The target is a PD(D/E)XK endonuclease domain-containing protein from Planctomycetota.

Target sequence: MKSIEKGTIIELEVQYLLVKKGLQVFSPVNEGCKVDLIFIDKNNVPKRVQTKKCKPTTCGFAIDLRFNINRTRTQKGRYTVNDIDFFATTHEGELYLIPIEVVTNRSIIVLRLNEKYKNQNKSFYAKDFEIH

Starting nanobody, numbered sequentially along the chain: EVQLQESGGGLVQAGGSLRLSCAASGRTIRTYIAGWFRQAPGKEREFVAEIIWSSGSTYYADSVKGRFTISRDNAKNTVYLQMNSLKPEDTAVYYCAAIIYSPTYALYWGQGTQVTVSS

This is the structural model for those sequences.
């Protein structure tokens, strides 16, 4: 096992929480990858992950699914299903994995923490993405 | 550079106790989370216990609840694992892990300390 892994706090927290769940985790050697890490799922299938820091909202927390194309942060790009399998974020020590196909064409999403009402099928709820 | 050093492992009879320590060396250390994992021969590494540094909140694997206690000493930058009522199935190499800021974030893993519980 690698004794030291440097990174942003969100990258490190996701790595830690995946290891805590008994999953193998791999980091890319090269910088600038759209993939921050790969984990091997319970079916022995590699999954590509982009980590995202969350921000609190009134009803939950939000993540920005875009990346900056330039250094001034004036141009934004989006990840596709060809780039990654999941976005990952943490909130209050819990890990959330959001399949990219569920959030295609979204720039920012809010993961709601409140109880789900019937017939609110267009909202994203944090409990639906929590990894067990 | 920060380094984690485990100590306190050894040989103990079933029903006995051991206290593991994991000290972080370095200047200006801020720990975010610290935890213990273990790996028995021929088995996958498994989570044992963790403590959230700021709140003191603790979490345990089901297999150790009620027998093991994780704690911290902020002044010493040290996390402890008190292991009571030890069983032969607790035999493993125990690793500490921590996310620490000093002055950038990193996830550190210790080298491990052997715990052997004889029947």
């Amino acid at each position: 096992m690698k004794s030291i892994e440097k990174g942003t706090i969100i990258e490190l927290e996701v790595q830690y929480l995946l290891v805590k769940k008994g999953l193998q985790v791999f980091s890319p050697v090269n910088e600038g990858c759209k993939v921050d890490l790969i984990f091997i799922d319970k079916n022995n299938v590699p999954k590509r992950v982009q980590t995202k820091k969350c921000k609190p909202t009134t009803c939950g927390f939000a993540i920005d699914l875009r990346f900056n194309i330039n250094r001034t942060r004036t141009q934004k790009g989006r990840y596709t299903v060809n780039d990654i399998d999941f976005f990952a974020t943490t909130h209050e020590g819990e890990l959330y994995l959001i399949p990219i196909e569920v959030v295609t064409n979204r720039s920012i999403i809010v993961l709601r923490l409140n109880e789900k009402y019937k017939n609110q099928n267009k909202s994203f709820y944090a409990k639906d993405f929590e990894i067990h | 550079e920060v380094q984690l050093q485990e100590s306190g492992g050894g040989l103990v009879q079933a029903g006995g106790s051991l206290r593991l320590s994991c000290a972080a060396s370095g200047r200006t250390i801020r720990t975010y989370i610290a935890g213990w994992f273990r790996q028995a021969p021929g088995k996958e590494r498994e989570f044992v216990a963790e403590i959230i540094w700021s709140s003191g909140s603790t979490y345990y694997a089901d297999s150790v609840k009620g027998r093991f206690t994780i704690s911290r000493d902020n002044a010493k930058n040290t996390v402890y694992l008190q292991m009571n009522s030890l069983k032969p199935e607790d035999t493993a190499v125990y690793y500490c892990a921590a996310i620490i800021y000093s002055p950038t974030y990193a996830l550190y893993w210790g080298q491990g300390t052997q715990v052997t519980v004889s029947s």

Every structure and outcome here is a computer prediction, and nothing has been measured in the lab.

The first mutant has valine in place of Ile33 and tryptophan in place of Leu107. In the starting nanobody, our initial template, Ile33 rests on the target's Tyr16, and Leu107 forms a backbone hydrogen bond with the target's Glu5. This mutant seems, in the prediction, to bind far less strongly. No reliable pose emerges, so neither replacement can be singled out.

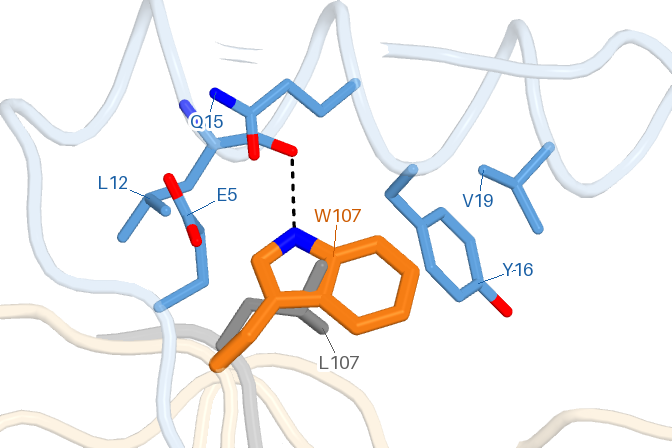
Tryptophan in place of Leu107 near target Glu5 and Tyr16, with the old side chain gray, the new one orange and target residues blue. The close-ups each come from a single predicted structure, whose polar contacts are dashed; the text follows the consensus of the predictions, so the two can differ.

Next come leucine in place of Ile33 and aspartate in place of Tyr105, whose ring lies against the target's Ile9. As modelled, the pair makes the binder far inferior to the template. The complex is again uncertain, though a charged carboxylate would plausibly be a poor partner for Ile9.

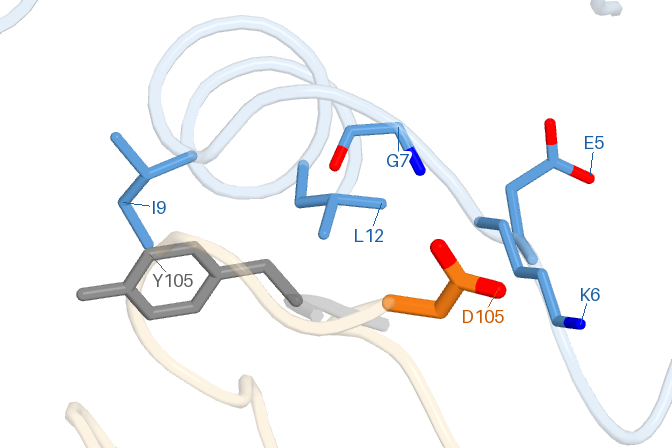
Aspartate in place of Tyr105, overlaid on the template's pose, near target Ile9 and Leu12.

Glutamate in place of Ala106 alters a residue touching the target's Lys6. It is predicted to weaken binding greatly, leaving no dependable pose. An acid beside a lysine looks attractive, but space may be short, and the target's Glu5 could repel it.

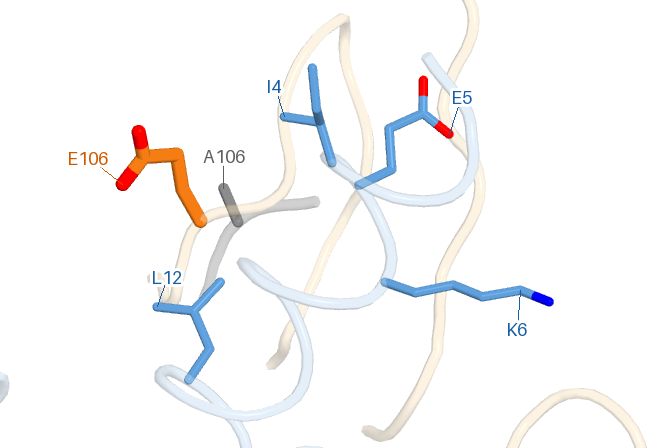
Glutamate in place of Ala106, near target Glu5 and Lys6.

Leucine in place of Ile99, which contacts the target's Leu12, comes with glycine in place of Tyr105, the partner of target Ile9. This mutant appears to bind much less strongly in the model. Leu99 reaches the target's Leu12 and Glu13, but Gly105 only grazes the surface, and binder Ala106 leaves target Lys6. New contacts from binder Tyr101 and Leu107 apparently cannot compensate.

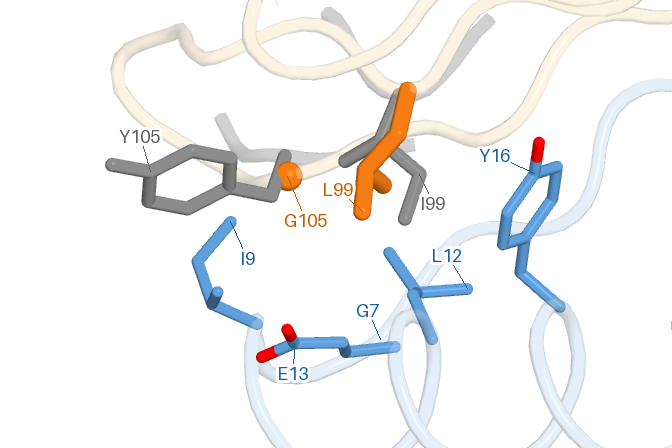
Glycine in place of Tyr105 and leucine in place of Ile99, near target Ile9, Leu12 and Glu13.

Arginine in place of Leu107 changes the residue whose backbone pairs with the target's Glu5. The computed binder is far inferior to the template and has no trustworthy pose. The nearby target Leu12, Tyr16 and Val19 probably make poor surroundings for a charge.

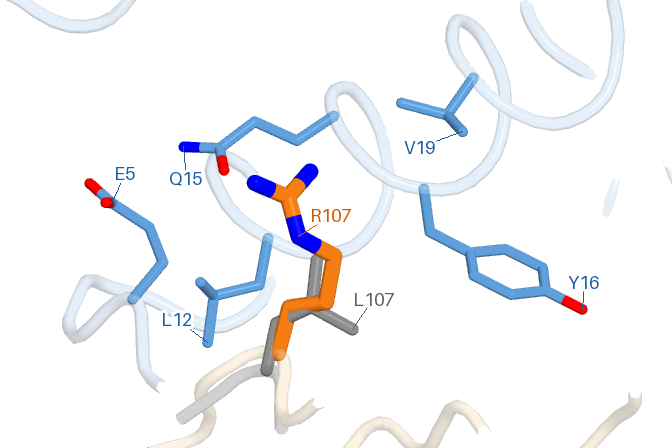
Arginine in place of Leu107, overlaid on the template's pose, near target Leu12, Tyr16 and Val19.

Isoleucine in place of Tyr105 and tyrosine in place of Ala106 change the neighbors that touch the target's Ile9 and Lys6. Together they sharply weaken predicted binding. Without a credible pose, crowding at 106 and loss of the ring at 105 both remain possible causes.

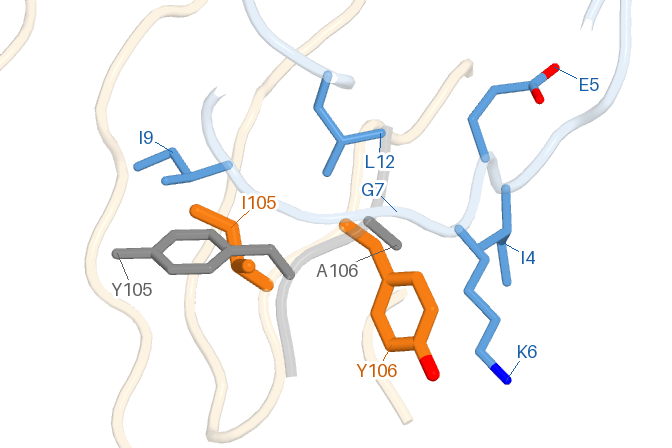
Isoleucine in place of Tyr105 and tyrosine in place of Ala106, near target Lys6 and Ile9.

Isoleucine in place of Thr31, which has no lasting target contact, accompanies leucine in place of Ile33, beside target Tyr16. Predicted binding seems about as strong as the template's, and the template stays. Ile31 remains out of contact, while Leu33 still meets Tyr16, suggesting that either isomer serves at 33.

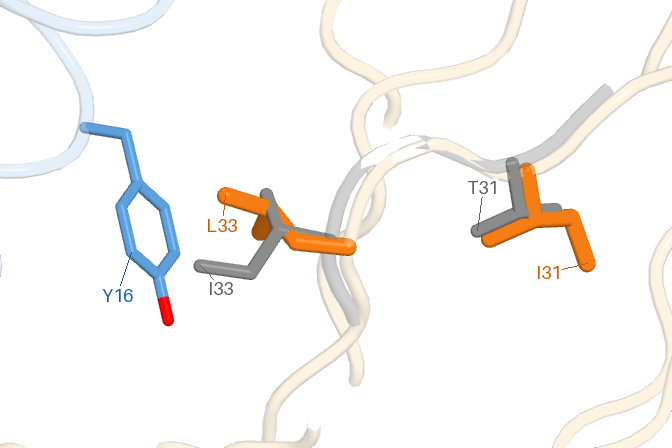
Leucine in place of Ile33 and isoleucine in place of Thr31, with target Tyr16.

Leucine in place of Ile33 now comes with glycine in place of Ala106, changing the partners of target Tyr16 and Lys6. The modelled binder is superior and becomes the template, carrying both replacements forward. Leu33 keeps its contact, Gly106 only brushes the target, and binder Leu107 now reaches target Tyr16. Removing a methyl group may let the CDR3 loop settle better, although glycine is not tested alone.

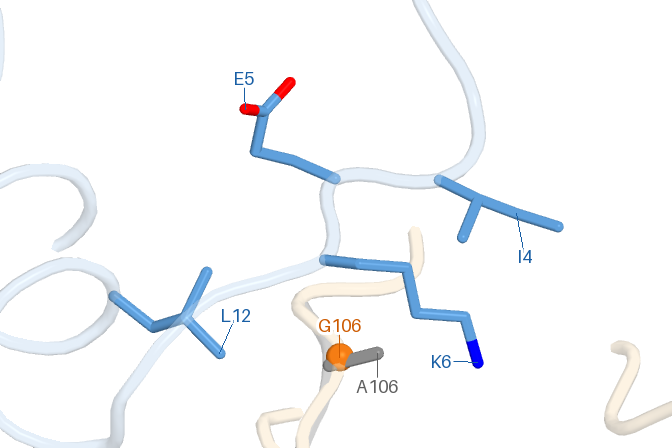
Glycine in place of Ala106, near target Glu5, Lys6 and Leu12.

Proline in place of Leu107 alters a residue that now lies against the target's Leu12 and Tyr16 while pairing with Glu5. It is expected to weaken binding severely, and no reliable pose is found. Proline lacks an amide hydrogen and constrains the chain, so it could disrupt the backbone pairing as well as the nonpolar contacts.

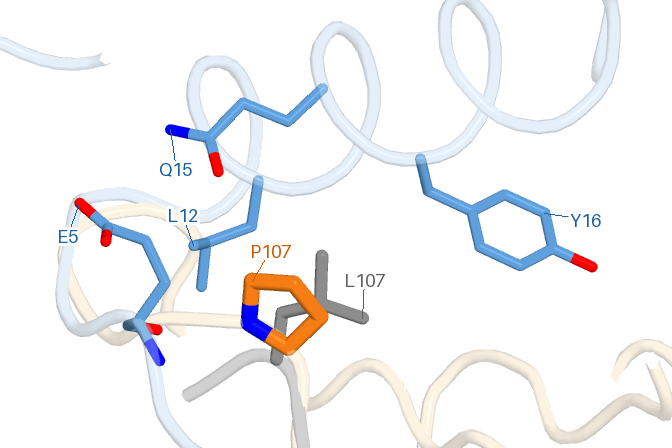
Proline in place of Leu107, overlaid on the template's pose, near target Glu5, Leu12 and Tyr16.

Tyrosine in place of Thr104, which skims the target's Lys6, is combined with tryptophan in place of Leu107, on target Leu12 and Tyr16. The mutant seems to bind far less strongly in the prediction. Tyr104 hydrogen-bonds to Lys6, and Trp107 keeps the backbone bond and reaches target Gln15 and Val19. However, position 107 loses Leu12, and binder Ile99 loses target Glu13. The indole may fit poorly despite its broader reach.

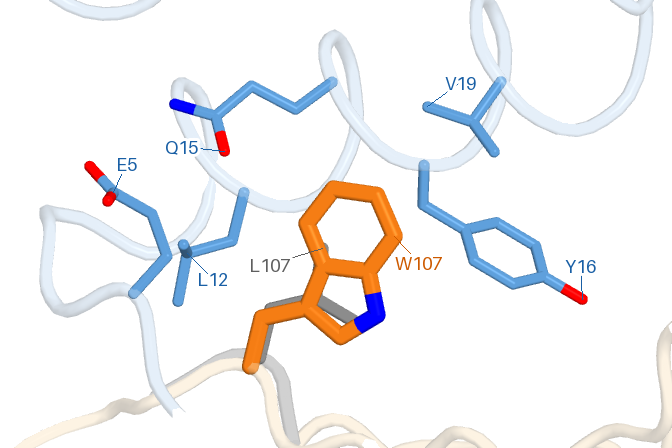
Tryptophan in place of Leu107, near target Leu12, Gln15, Tyr16 and Val19.

Valine in place of Ile99 shortens a side chain touching the target's Leu12 and Glu13. By prediction, this makes the binder far inferior. Val99 reaches neither, and binder Tyr32 also loses its packing and hydrogen bond with Glu13. One methylene group thus appears to support a neighboring interaction too.

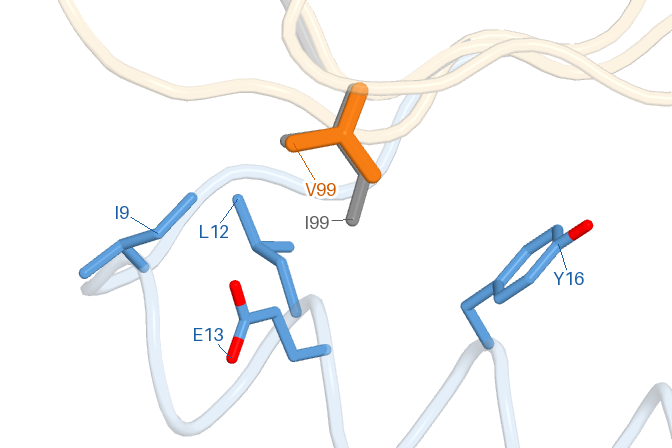
Valine in place of Ile99, near target Ile9, Leu12 and Glu13.

Alanine in place of Gly35, which hardly meets target Tyr16, joins leucine in place of Tyr108, which contacts target Ile4 and hydrogen-bonds to Lys6. The pair weakens computed binding. Ala35 rests on Tyr16, and Leu108 moves to target Glu5. Binder residues 104 and 105 gain hydrogen bonds to the target backbone while Leu107 loses its own, suggesting a less favorable alignment of the loop.

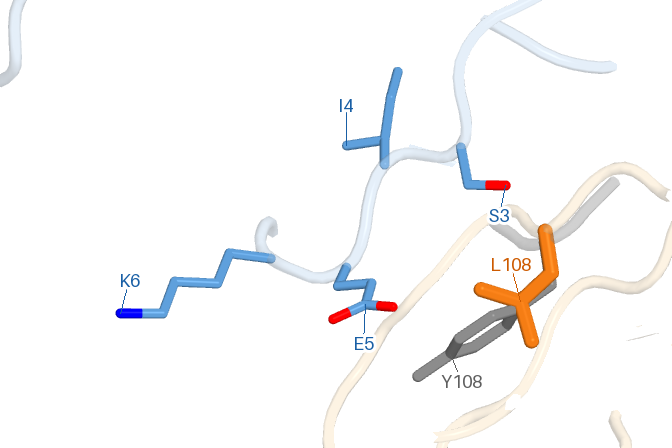
Leucine in place of Tyr108, near target Ile4, Glu5 and Lys6.

Arginine in place of Ile52 changes a CDR2 residue with no persistent target contact. This mutant is predicted to bind more strongly and becomes the template. Arg52 forms a salt bridge with the target's Glu13. Its long, positively charged side chain probably spans a gap that isoleucine leaves open.

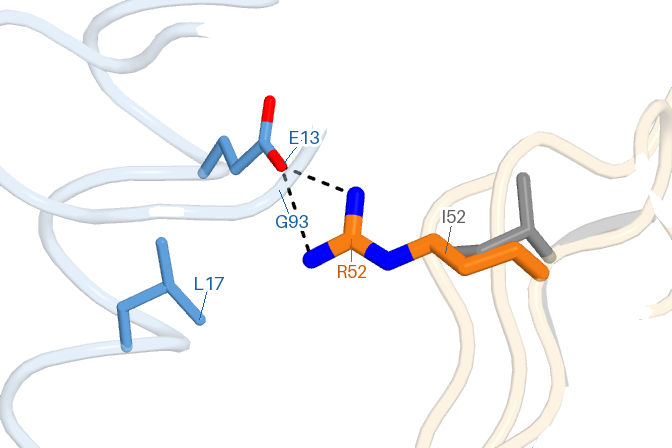
Arginine in place of Ile52, near target Glu13 and Leu17.

Serine in place of Arg52 changes that partner of target Glu13. The modelled binder is far inferior to the template. Ser52 makes no lasting contact, supporting the inference that this position needs reach and charge, and that polarity alone is insufficient.

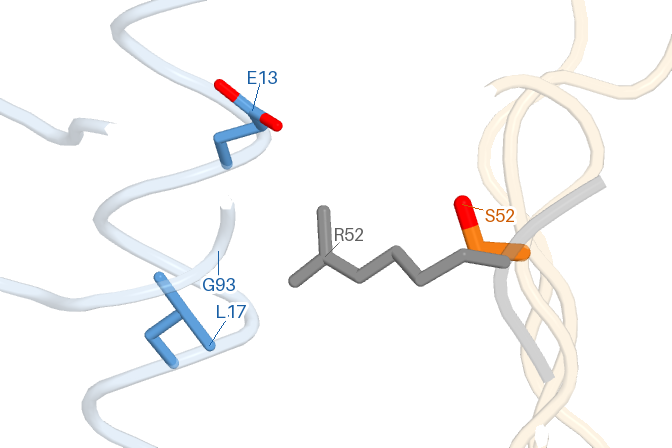
Serine in place of Arg52, near target Glu13 and Leu17.

Glycine in place of Ala97, which brushes target Tyr16, comes with valine in place of Tyr108, on target Ile4. They are predicted to weaken binding. Val108 still touches Ile4, but Gly97 is out of contact, and binder Trp109 stops packing against target Ser3. Either smaller residue might loosen this region.

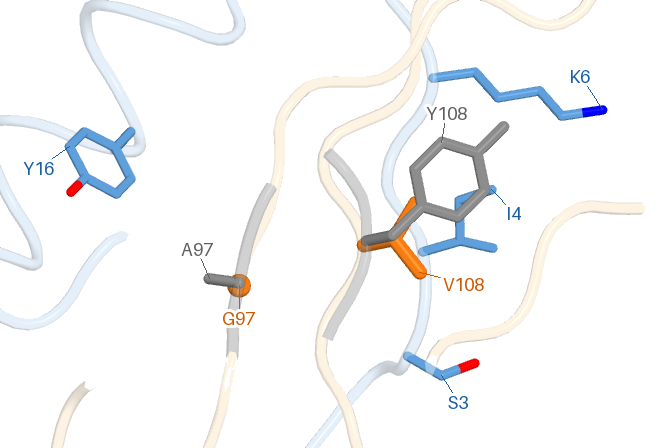
Valine in place of Tyr108 and glycine in place of Ala97, near target Ser3, Ile4 and Tyr16.

Histidine in place of Tyr32, which touches target Ile9 and hydrogen-bonds to Glu13, accompanies phenylalanine in place of Leu107, the partner of target Glu5, Leu12 and Tyr16. Modelled binding seems much weaker. The pose shifts, His32 loses contact, and Phe107 meets target Gln15 and Tyr16 without the backbone bond. Either replacement could have dislodged the binder.

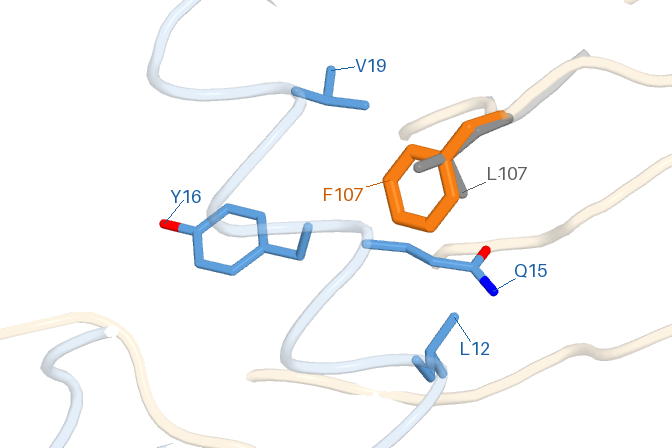
Phenylalanine in place of Leu107, with the template overlaid on the new pose, near target Gln15 and Tyr16.

Phenylalanine in place of Tyr32 and arginine in place of Ile99 change two residues touching the target's Glu13. The computed binder is far inferior, with no dependable pose. Phenylalanine lacks the hydroxyl that can bond to Glu13, and arginine may put a charge against target Leu12, but these effects cannot be separated.

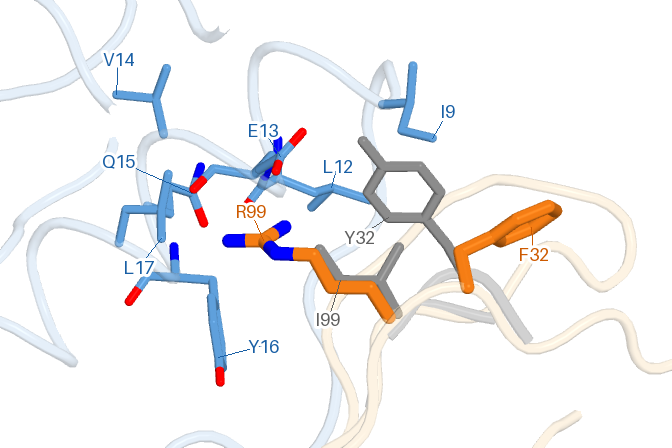
Phenylalanine in place of Tyr32 and arginine in place of Ile99, overlaid on the template's pose, near target Leu12 and Glu13.

Phenylalanine in place of Tyr105, on target Ile9, is paired with glutamine in place of Tyr108, on target Ile4. Together they greatly weaken predicted binding. Phe105 keeps Ile9 and adds target Leu12, whereas Gln108 loses contact, and binder Leu107 and Trp109 lose their backbone bonds to the target. That pattern points toward position 108, without proving it responsible.

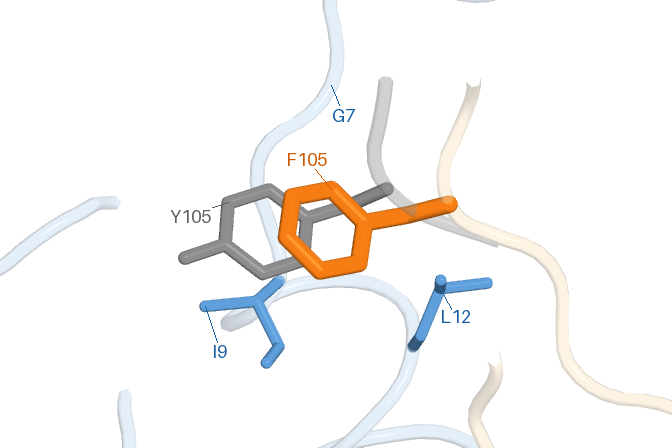
Phenylalanine in place of Tyr105, near target Gly7, Ile9 and Leu12.

The best design carries Leu33, Arg52 and Gly106. Its interface is modelled with confidence, and it is predicted to bind far more strongly than the starting nanobody.

Final sequence: EVQLQESGGGLVQAGGSLRLSCAASGRTIRTYLAGWFRQAPGKEREFVAEIRWSSGSTYYADSVKGRFTISRDNAKNTVYLQMNSLKPEDTAVYYCAAIIYSPTYGLYWGQGTQVTVSS

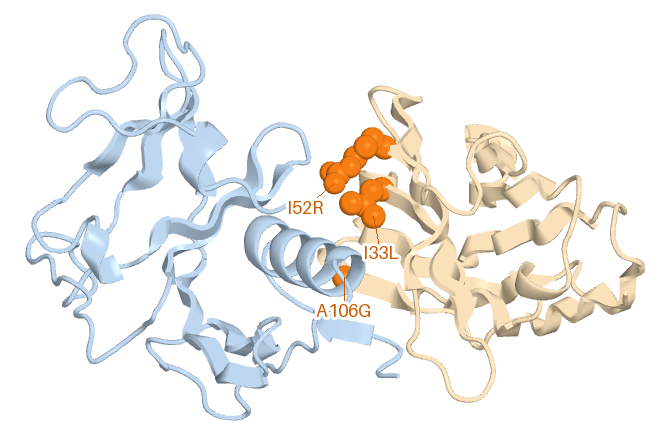
The final complex, with the target pale blue, the binder pale orange and side chains that differ from the start as orange spheres.

Against this target, the predictions favor a binder that pairs with the N-terminal stretch and covers the adjoining helix. Binder Leu107 and Trp109 bond to the backbone of target Glu5 and Ser3, while Tyr108 rests on target Ile4. Along the helix, target Ile9, Leu12, Tyr16 and Val19 suit nonpolar and aromatic partners, supplied by binder Tyr105, Ile99, Leu107, Leu33 and Phe37. Target Glu13 takes a hydrogen bond from binder Tyr32 and a salt bridge from Arg52, and target Lys20 pairs with binder Glu50, a position left untested.

The predictions also favor a tiny residue at binder position 106 and a long cation at 52. They disfavor shortening Ile99 and putting charge or proline at 107. Aromatics at 107 and replacements of tyrosines 32, 105 and 108 also fare poorly, though they appear only alongside other changes.